# Mutational analysis of a nanobody against a DUF3168 domain-containing protein

The surface covered by the nanobody (VHH) consisted of one face of a helix, the neighbouring loops and a small part of a strand on the target, a DUF3168 domain-containing protein from Pseudomonadota.

Target sequence: MSYAAAAALQMAVFRRLSTAPALAGVAVHDALPPSPPGLFVLIGPEEVRDASDQSGEGADHRLVISVISDAEGFLAAKTVSVAISDLLAGPMPTLSRGRLVRLSFDRAVARRIGEGAVRRIDLTFRARIEL

Starting nanobody sequence: EVQLVESGGGVVQPGGSLRLSCAASGSISGSRNMAWYRQAPGKQRELVALILGGGNGGSADSVKGRFTISRVNAKDTVYLQMNSLRPEDTALYYCYMRILRGGVEYNYWGQGTLVTVSS

A model of the two together, with the target as the first chain:
Amino acid sequence: MSYAAAAALQMAVFRRLSTAPALAGVAVHDALPPSPPGLFVLIGPEEVRDASDQSGEGADHRLVISVISDAEGFLAAKTVSVAISDLLAGPMPTLSRGRLVRLSFDRAVARRIGEGAVRRIDLTFRARIEL
Amino acid sequence: EVQLVESGGGVVQPGGSLRLSCAASGSISGSRNMAWYRQAPGKQRELVALILGGGNGGSADSVKGRFTISRVNAKDTVYLQMNSLRPEDTALYYCYMRILRGGVEYNYWGQGTLVTVSS
Repeated sequence: MSYAAAAALQMAVFRRLSTAPALAGVAVHDALPPSPPGLFVLIGPEEVRDASDQSGEGADHRLVISVISDAEGFLAAKTVSVAISDLLAGPMPTLSRGRLVRLSFDRAVARRIGEGAVRRIDLTFRARIEL
Repeated sequence: EVQLVESGGGVVQPGGSLRLSCAASGSISGSRNMAWYRQAPGKQRELVALILGGGNGGSADSVKGRFTISRVNAKDTVYLQMNSLRPEDTALYYCYMRILRGGVEYNYWGQGTLVTVSS
């Protein structure tokens, strides 16, 4: 029941990020492509917990947005991460299902992958969605 | 077909300032990110500053607070303002442009401009 809006949240975030002028020149994907570019955003995974309350049905969502960069050091990934954070702090489009009550940044984790050749920053956002 | 031309390098004393510029010419279409890299003798090339197509930018920790990247709106020109220069900033500075067009990346490098910081 409370999972009903998960596809709508991911889709709204994808549209927001993929059409934003602030991320021009940065590819946005919802699945890892076979031959990814050197700088891109990957949306997902998402966790959903039922959080219905006195005012009605609802769920807490935790969405991860990853920035992947082949540049040495974290500057490129951090710069993109800041742009994502700023975009998701602004107004969101209406969901196709449910009502987005709150969307807020939770945490960021930076790591090296690919034997140190690739930088990754995972941004976790929390959303409250009411049905 | 895209050409990047750097200028503004030279010899300066410690504590001094320089402003590098990079002008892009040619047929440019698509969304573009621009950056400055540097390579000191005997060292690997490193990213110094980046500015995204939407205007967000930043500088590497090694130069944070001293170097600032900027771009003039509506032009394909990027600047690197370098303040409080130190001998360790001596390097060949390269302009870099990354264009994403139809899901394909195109990468362009300038020839470099030399910055020497010495007494």

Numbering is sequential along each chain and follows no antibody scheme. Initially, binder L47 in the framework and L50 and L52 in CDR2 covered target helix residues L75, A76, T79 and V80. Binder S31 in CDR1 and R98, L100 and E105 in CDR3 met the loops. Each variant was compared with the template, the best design up to that point. All structures and binding effects were computational estimates that only experiments could confirm.

## 1. L52I/R98K

L52I/R98K gave a predicted loss. In the template, L52 lay against target T79 and V80, and R98 formed a salt bridge with target D70. The variant could not be placed reliably, suggesting that shape mattered at one or both positions even with hydrophobicity and charge conserved.

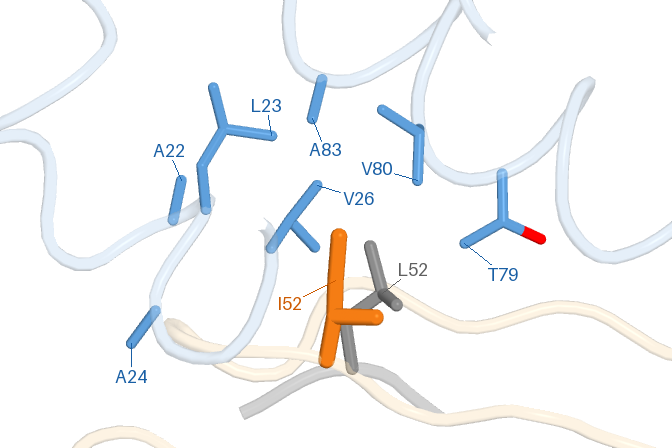
L52I near target T79 and V80, with the old side chain gray, the new one orange and target residues blue. Only one of the repeated predictions is pictured each time, with dashes for its possible hydrogen bonds; some don't hold up in repeat predictions, and the text doesn't count them.

## 2. L50E/L52I/G53P/R98A

With L50E/L52I/G53P/R98A, predicted affinity decreased sharply, and no dependable binding mode emerged. Glutamate brought charge to a position facing target L75, A76 and T79, while alanine could not pair with target D70. Either was a plausible cause, although neither was isolated.

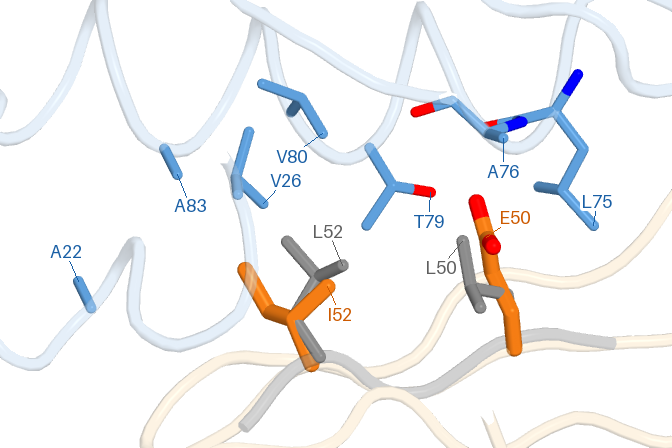
L52I and L50E, overlaid on the earlier pose, near target L75, T79 and V80.

## 3. L50F/R98Y

L50F/R98Y was predicted to be strongly deleterious. The complex was uncertain, but phenylalanine may have crowded the target helix, and tyrosine lacked the charge that had complemented target D70.

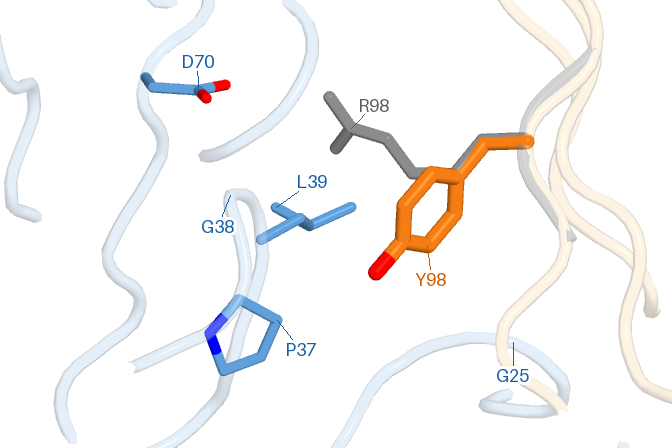
R98Y, overlaid on the earlier pose, near target L39 and D70.

## 4. S31T/L52F/N56S/G57F

For S31T/L52F/N56S/G57F, predicted binding was weaker. Binder S31 had rested on target A24, and both L52 and G57 had been near target T79. Two new rings may have been too bulky there, although no reliable structure supported this.

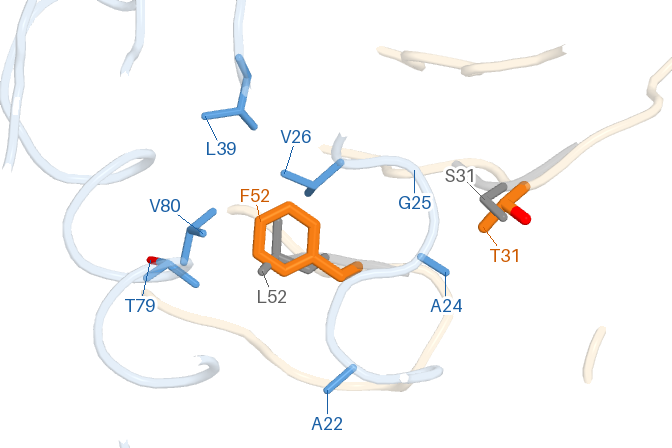
L52F and S31T near target A24, T79 and V80.

## 5. S59D/L100R

S59D/L100R led to a predicted loss and an uncertain orientation. Binder S59 had grazed target L75, and L100 had covered target G25 and A27. Both mutations placed charge beside nonpolar surface, where shedding water was probably costly.

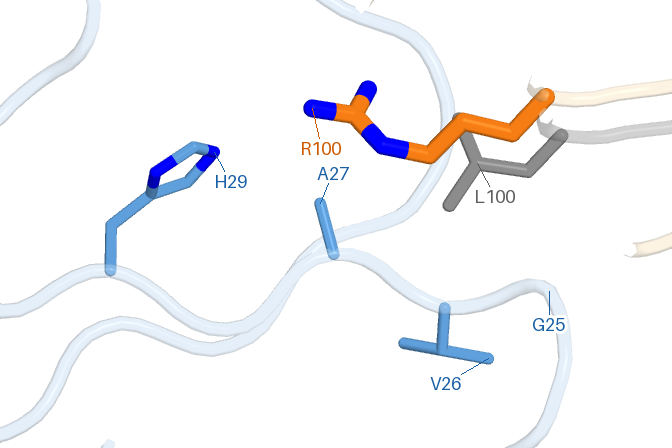
L100R near target G25, A27 and H29.

## 6. N33Y

N33Y, in CDR1, produced a large predicted gain and was carried forward. Asparagine had only skimmed the target, whereas tyrosine packed against target G25, V26 and L39. The ring probably filled underused space between loop and strand. Binder S31 also gained a hydrogen bond to the target G25 backbone, while E105 lost its bond to the target G38 backbone.

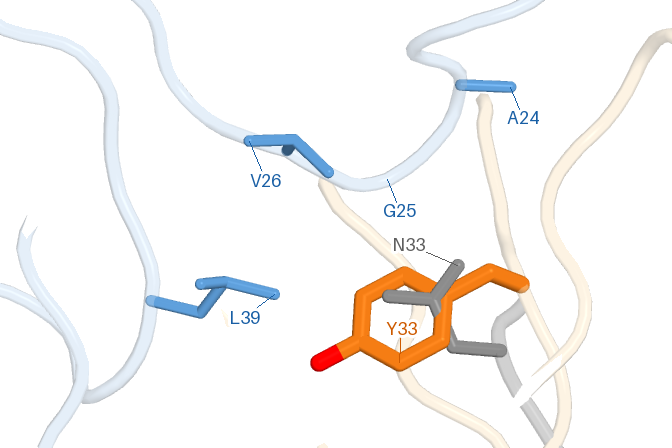
N33Y near target G25, V26 and L39.

## 7. L50I

L50I made predicted binding much weaker than that of the N33Y template. Leucine had contacted target A76 and T79, but the variant had no well-defined placement. Isoleucine branches closer to the backbone, which may have disturbed the fit in this particular background.

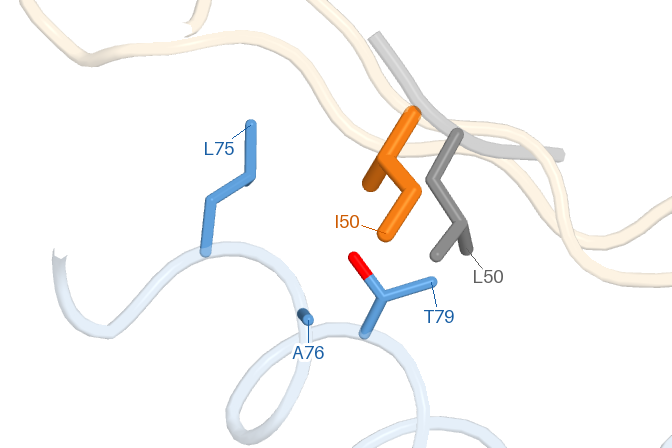
L50I near target L75, A76 and T79.

## 8. Y33N/N56S/G57T/E105D

Y33N/N56S/G57T/E105D caused a large predicted loss and left the complex unresolved. Reverting Y33 removed the ring that had covered target G25, V26 and L39, the likeliest explanation. Shortening binder N56 and E105, which had touched target A83 and P37 respectively, could not be judged separately.

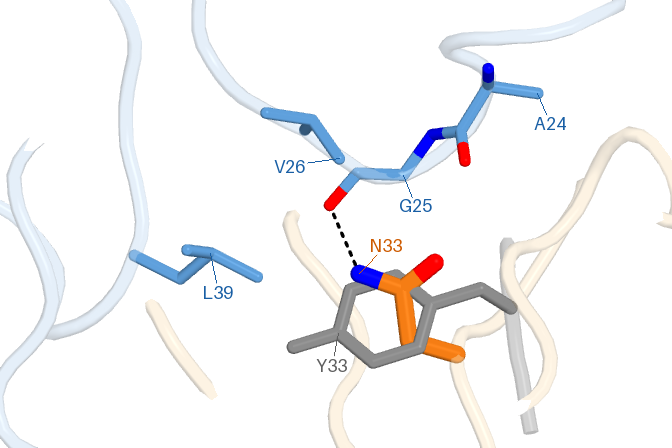
Y33N near target G25, V26 and L39.

## 9. R32K/Y33F/L50M/G54P

R32K/Y33F/L50M/G54P was predicted to be deleterious. Binder F33 kept the tyrosine's contacts, M50 added target L75, K32 remained marginal, and P54 lost a faint contact with target A22. These small differences did not explain the result.

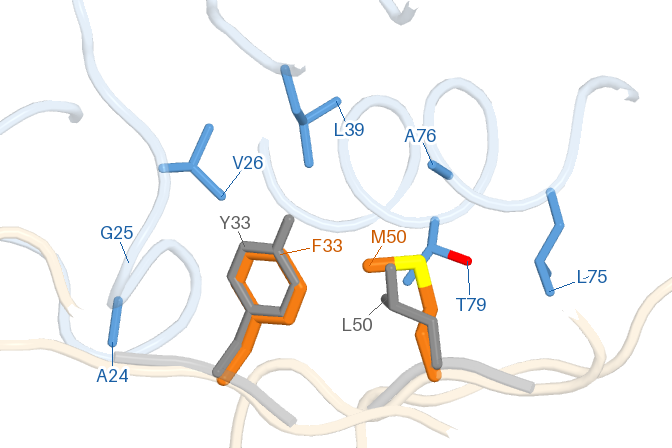
Y33F and L50M near target V26, L39, L75 and T79.

## 10. N56Y

N56Y, in CDR2, was predicted to be roughly neutral and was not retained. Asparagine had packed against target A83; tyrosine also reached target A22, V82 and D86, hydrogen bonding to the last. Binder R32 gained hydrogen bonds to the target backbone at G25 and L39, and binder L50 reached target L75. However, S31 lost its hold on target A24 and G25, and Y33 left target G25. The changes may have cancelled out.

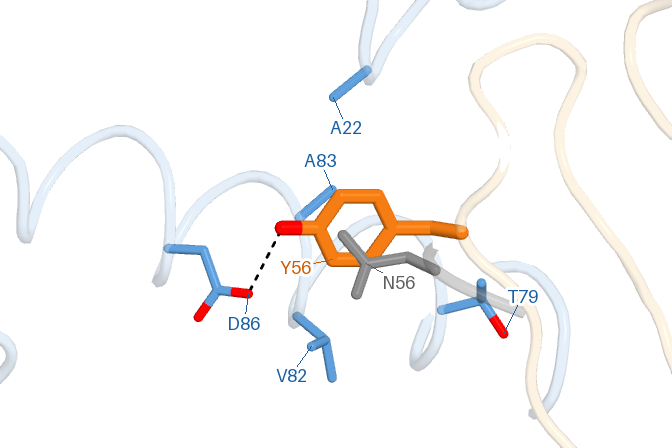
N56Y near target A22, V82, A83 and D86.

## 11. S31D/Y33R/R98S/L100M

Predicted affinity for S31D/Y33R/R98S/L100M decreased greatly, and its geometry was unreliable. A flexible cation replaced the ring beside hydrophobic target V26 and L39, probably a poor match. Serine was also likely too short to keep the hydrogen bond that R98 made to the target L39 backbone in this template.

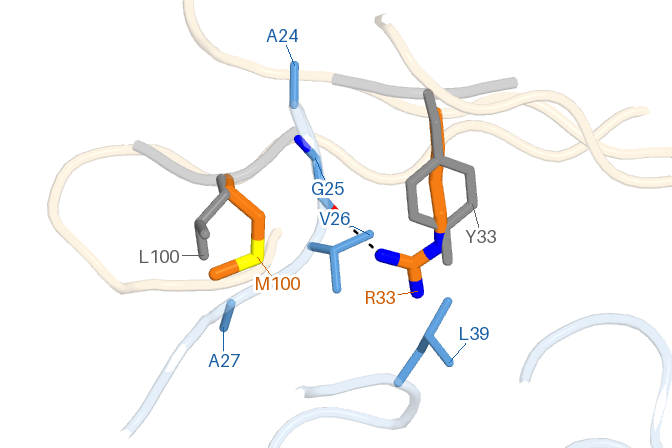
Y33R and L100M near target G25, V26, A27 and L39.

## 12. L50I/N56Y/L100G/E105D

L50I/N56Y/L100G/E105D was predicted to be beneficial and became the template. Binder I50 lay against target L75 and A76, and Y56 again spanned target A22, V82, A83 and D86 with its hydrogen bond. G100 gave up the leucine's contacts, while D105 stayed on target P37 and hydrogen bonded to the target G38 backbone. Binder R32 engaged target G25 and P37, and R98 regained its salt bridge with target D70, although binder S31 and Y33 lost loop contacts.

Alone, L50I had been a large predicted loss and N56Y neutral, so the gain apparently depended on the CDR3 mutations or on the combination. Smaller side chains may have let CDR3 settle differently.

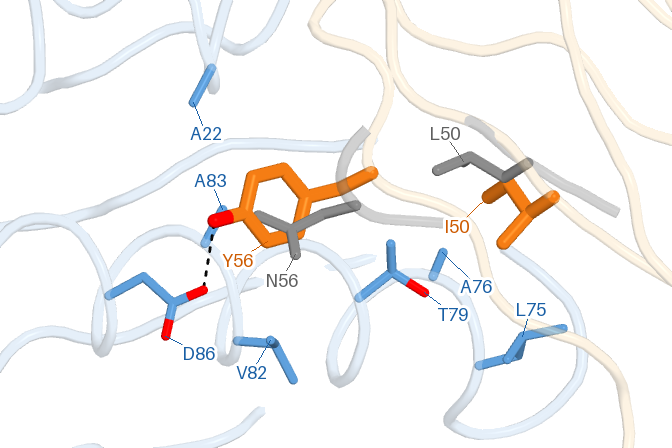
N56Y and L50I near target L75, A76, A83 and D86.

## 13. G53A/G57S

With G53A/G57S, predicted affinity increased, and both mutations entered the template. The new methyl group at position 53 turned a glancing contact with target A24 into packing, whereas S57 still only brushed target T79. Binder I50 picked up target T79, and R32 released target P37. Filling a small gap or stiffening CDR2 could have accounted for the gain.

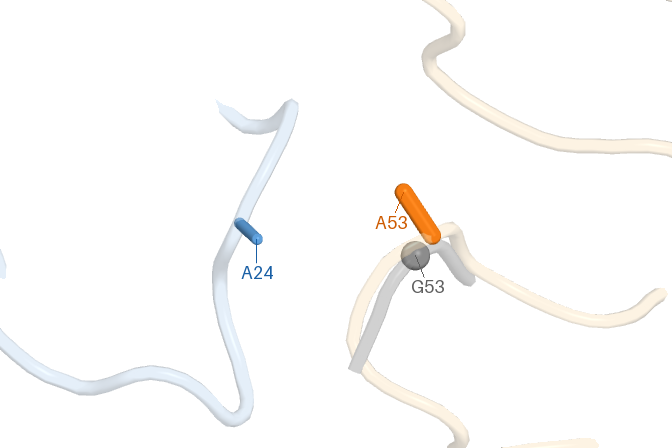
G53A beside target A24.

## 14. R32L/G54N/Y56L/D105R

R32L/G54N/Y56L/D105R brought a large predicted loss, with no trustworthy model of the complex. Binder R32, Y56 and D105 had hydrogen bonded to target G25, D86 and G38, respectively. Leucine side chains cannot form such bonds, and arginine reversed the charge at position 105, so several polar anchors probably disappeared together.

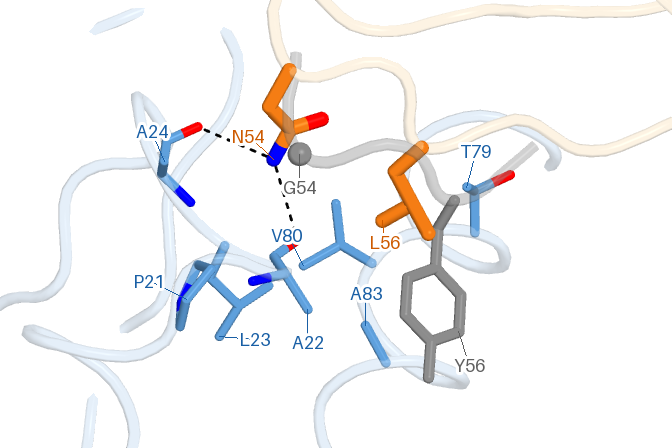
Y56L and G54N near target P21, A22 and A83.

## 15. I28T/Y106K

Predicted binding of I28T/Y106K was weaker. Neither position contacted the target consistently, before or after. Nevertheless, the hydrogen bonds of binder R32 and D105 and the R98 salt bridge were lost, despite added packing by binder S31 and Y33. The original residues may have supported the conformations of CDR1 and CDR3.

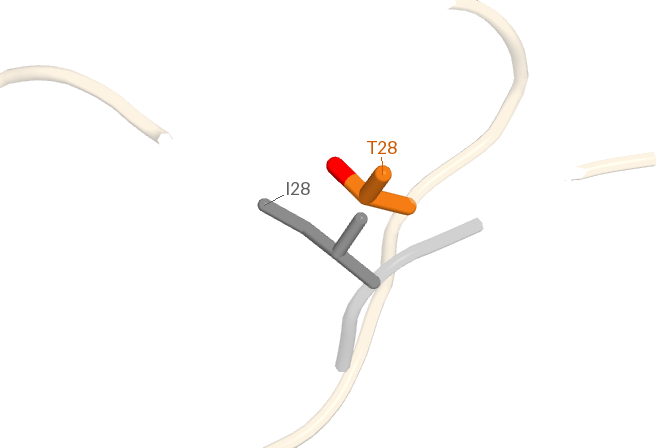
I28T, with the old binder overlaid on the new pose and no target residue close enough to draw.

## 16. Y33S/G54L/Y56R/S57G

Y33S/G54L/Y56R/S57G was predicted to be highly deleterious, and the variant's position was poorly defined. It removed both the ring on target L39 and the ring spanning target A22, V82, A83 and D86. Any attraction between arginine and target D86 apparently failed to compensate for the combined changes.

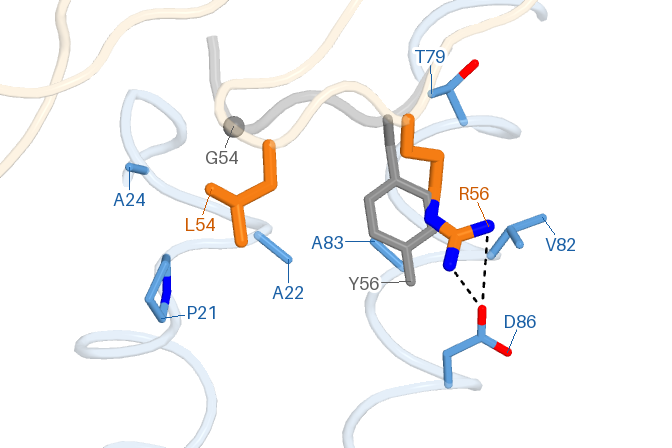
Y56R and G54L near target A22, V82, A83 and D86.

## Final design and interface preferences

Variant 13 was the best design, carrying N33Y/L50I/G53A/N56Y/G57S/L100G/E105D. Its predicted binding was much stronger than that of the starting nanobody, and its interface was modelled with confidence.

Final sequence: EVQLVESGGGVVQPGGSLRLSCAASGSISGSRYMAWYRQAPGKQRELVAIILAGGYSGSADSVKGRFTISRVNAKDTVYLQMNSLRPEDTALYYCYMRIGRGGVDYNYWGQGTLVTVSS

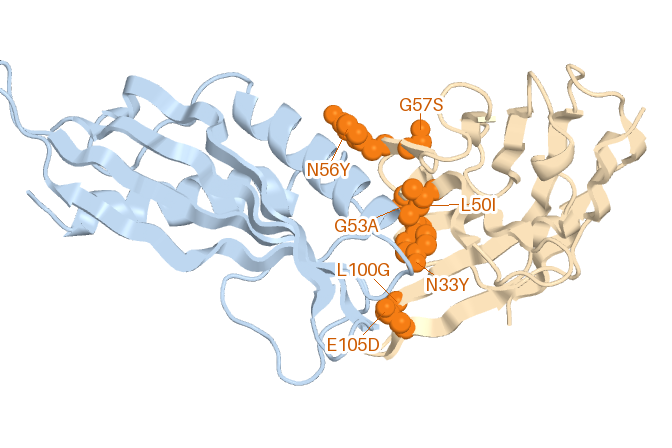
The final complex, with the target pale blue, the binder pale orange and side chains that differ from the start as orange spheres.

The predictions favored tyrosine at binder position 33, against target L39, the only gain traced to a single mutation. Along the target helix they favored aliphatic side chains at binder positions 47, 50 and 52, although I50 depended on its background. In combination with other mutations, they also favored a small alanine at 53 against target A24 and tyrosine at 56 reaching target D86. Binder R32 and D105 supplied hydrogen bonds to the target backbone, and R98 complemented target D70.

The predictions disfavored variants that put charge against nonpolar patches, placed phenylalanine at binder positions 50, 52 or 57, removed the polar anchors, or altered binder I28 and Y106 together. Because those mutations came in groups, the cautions apply less firmly to any single residue.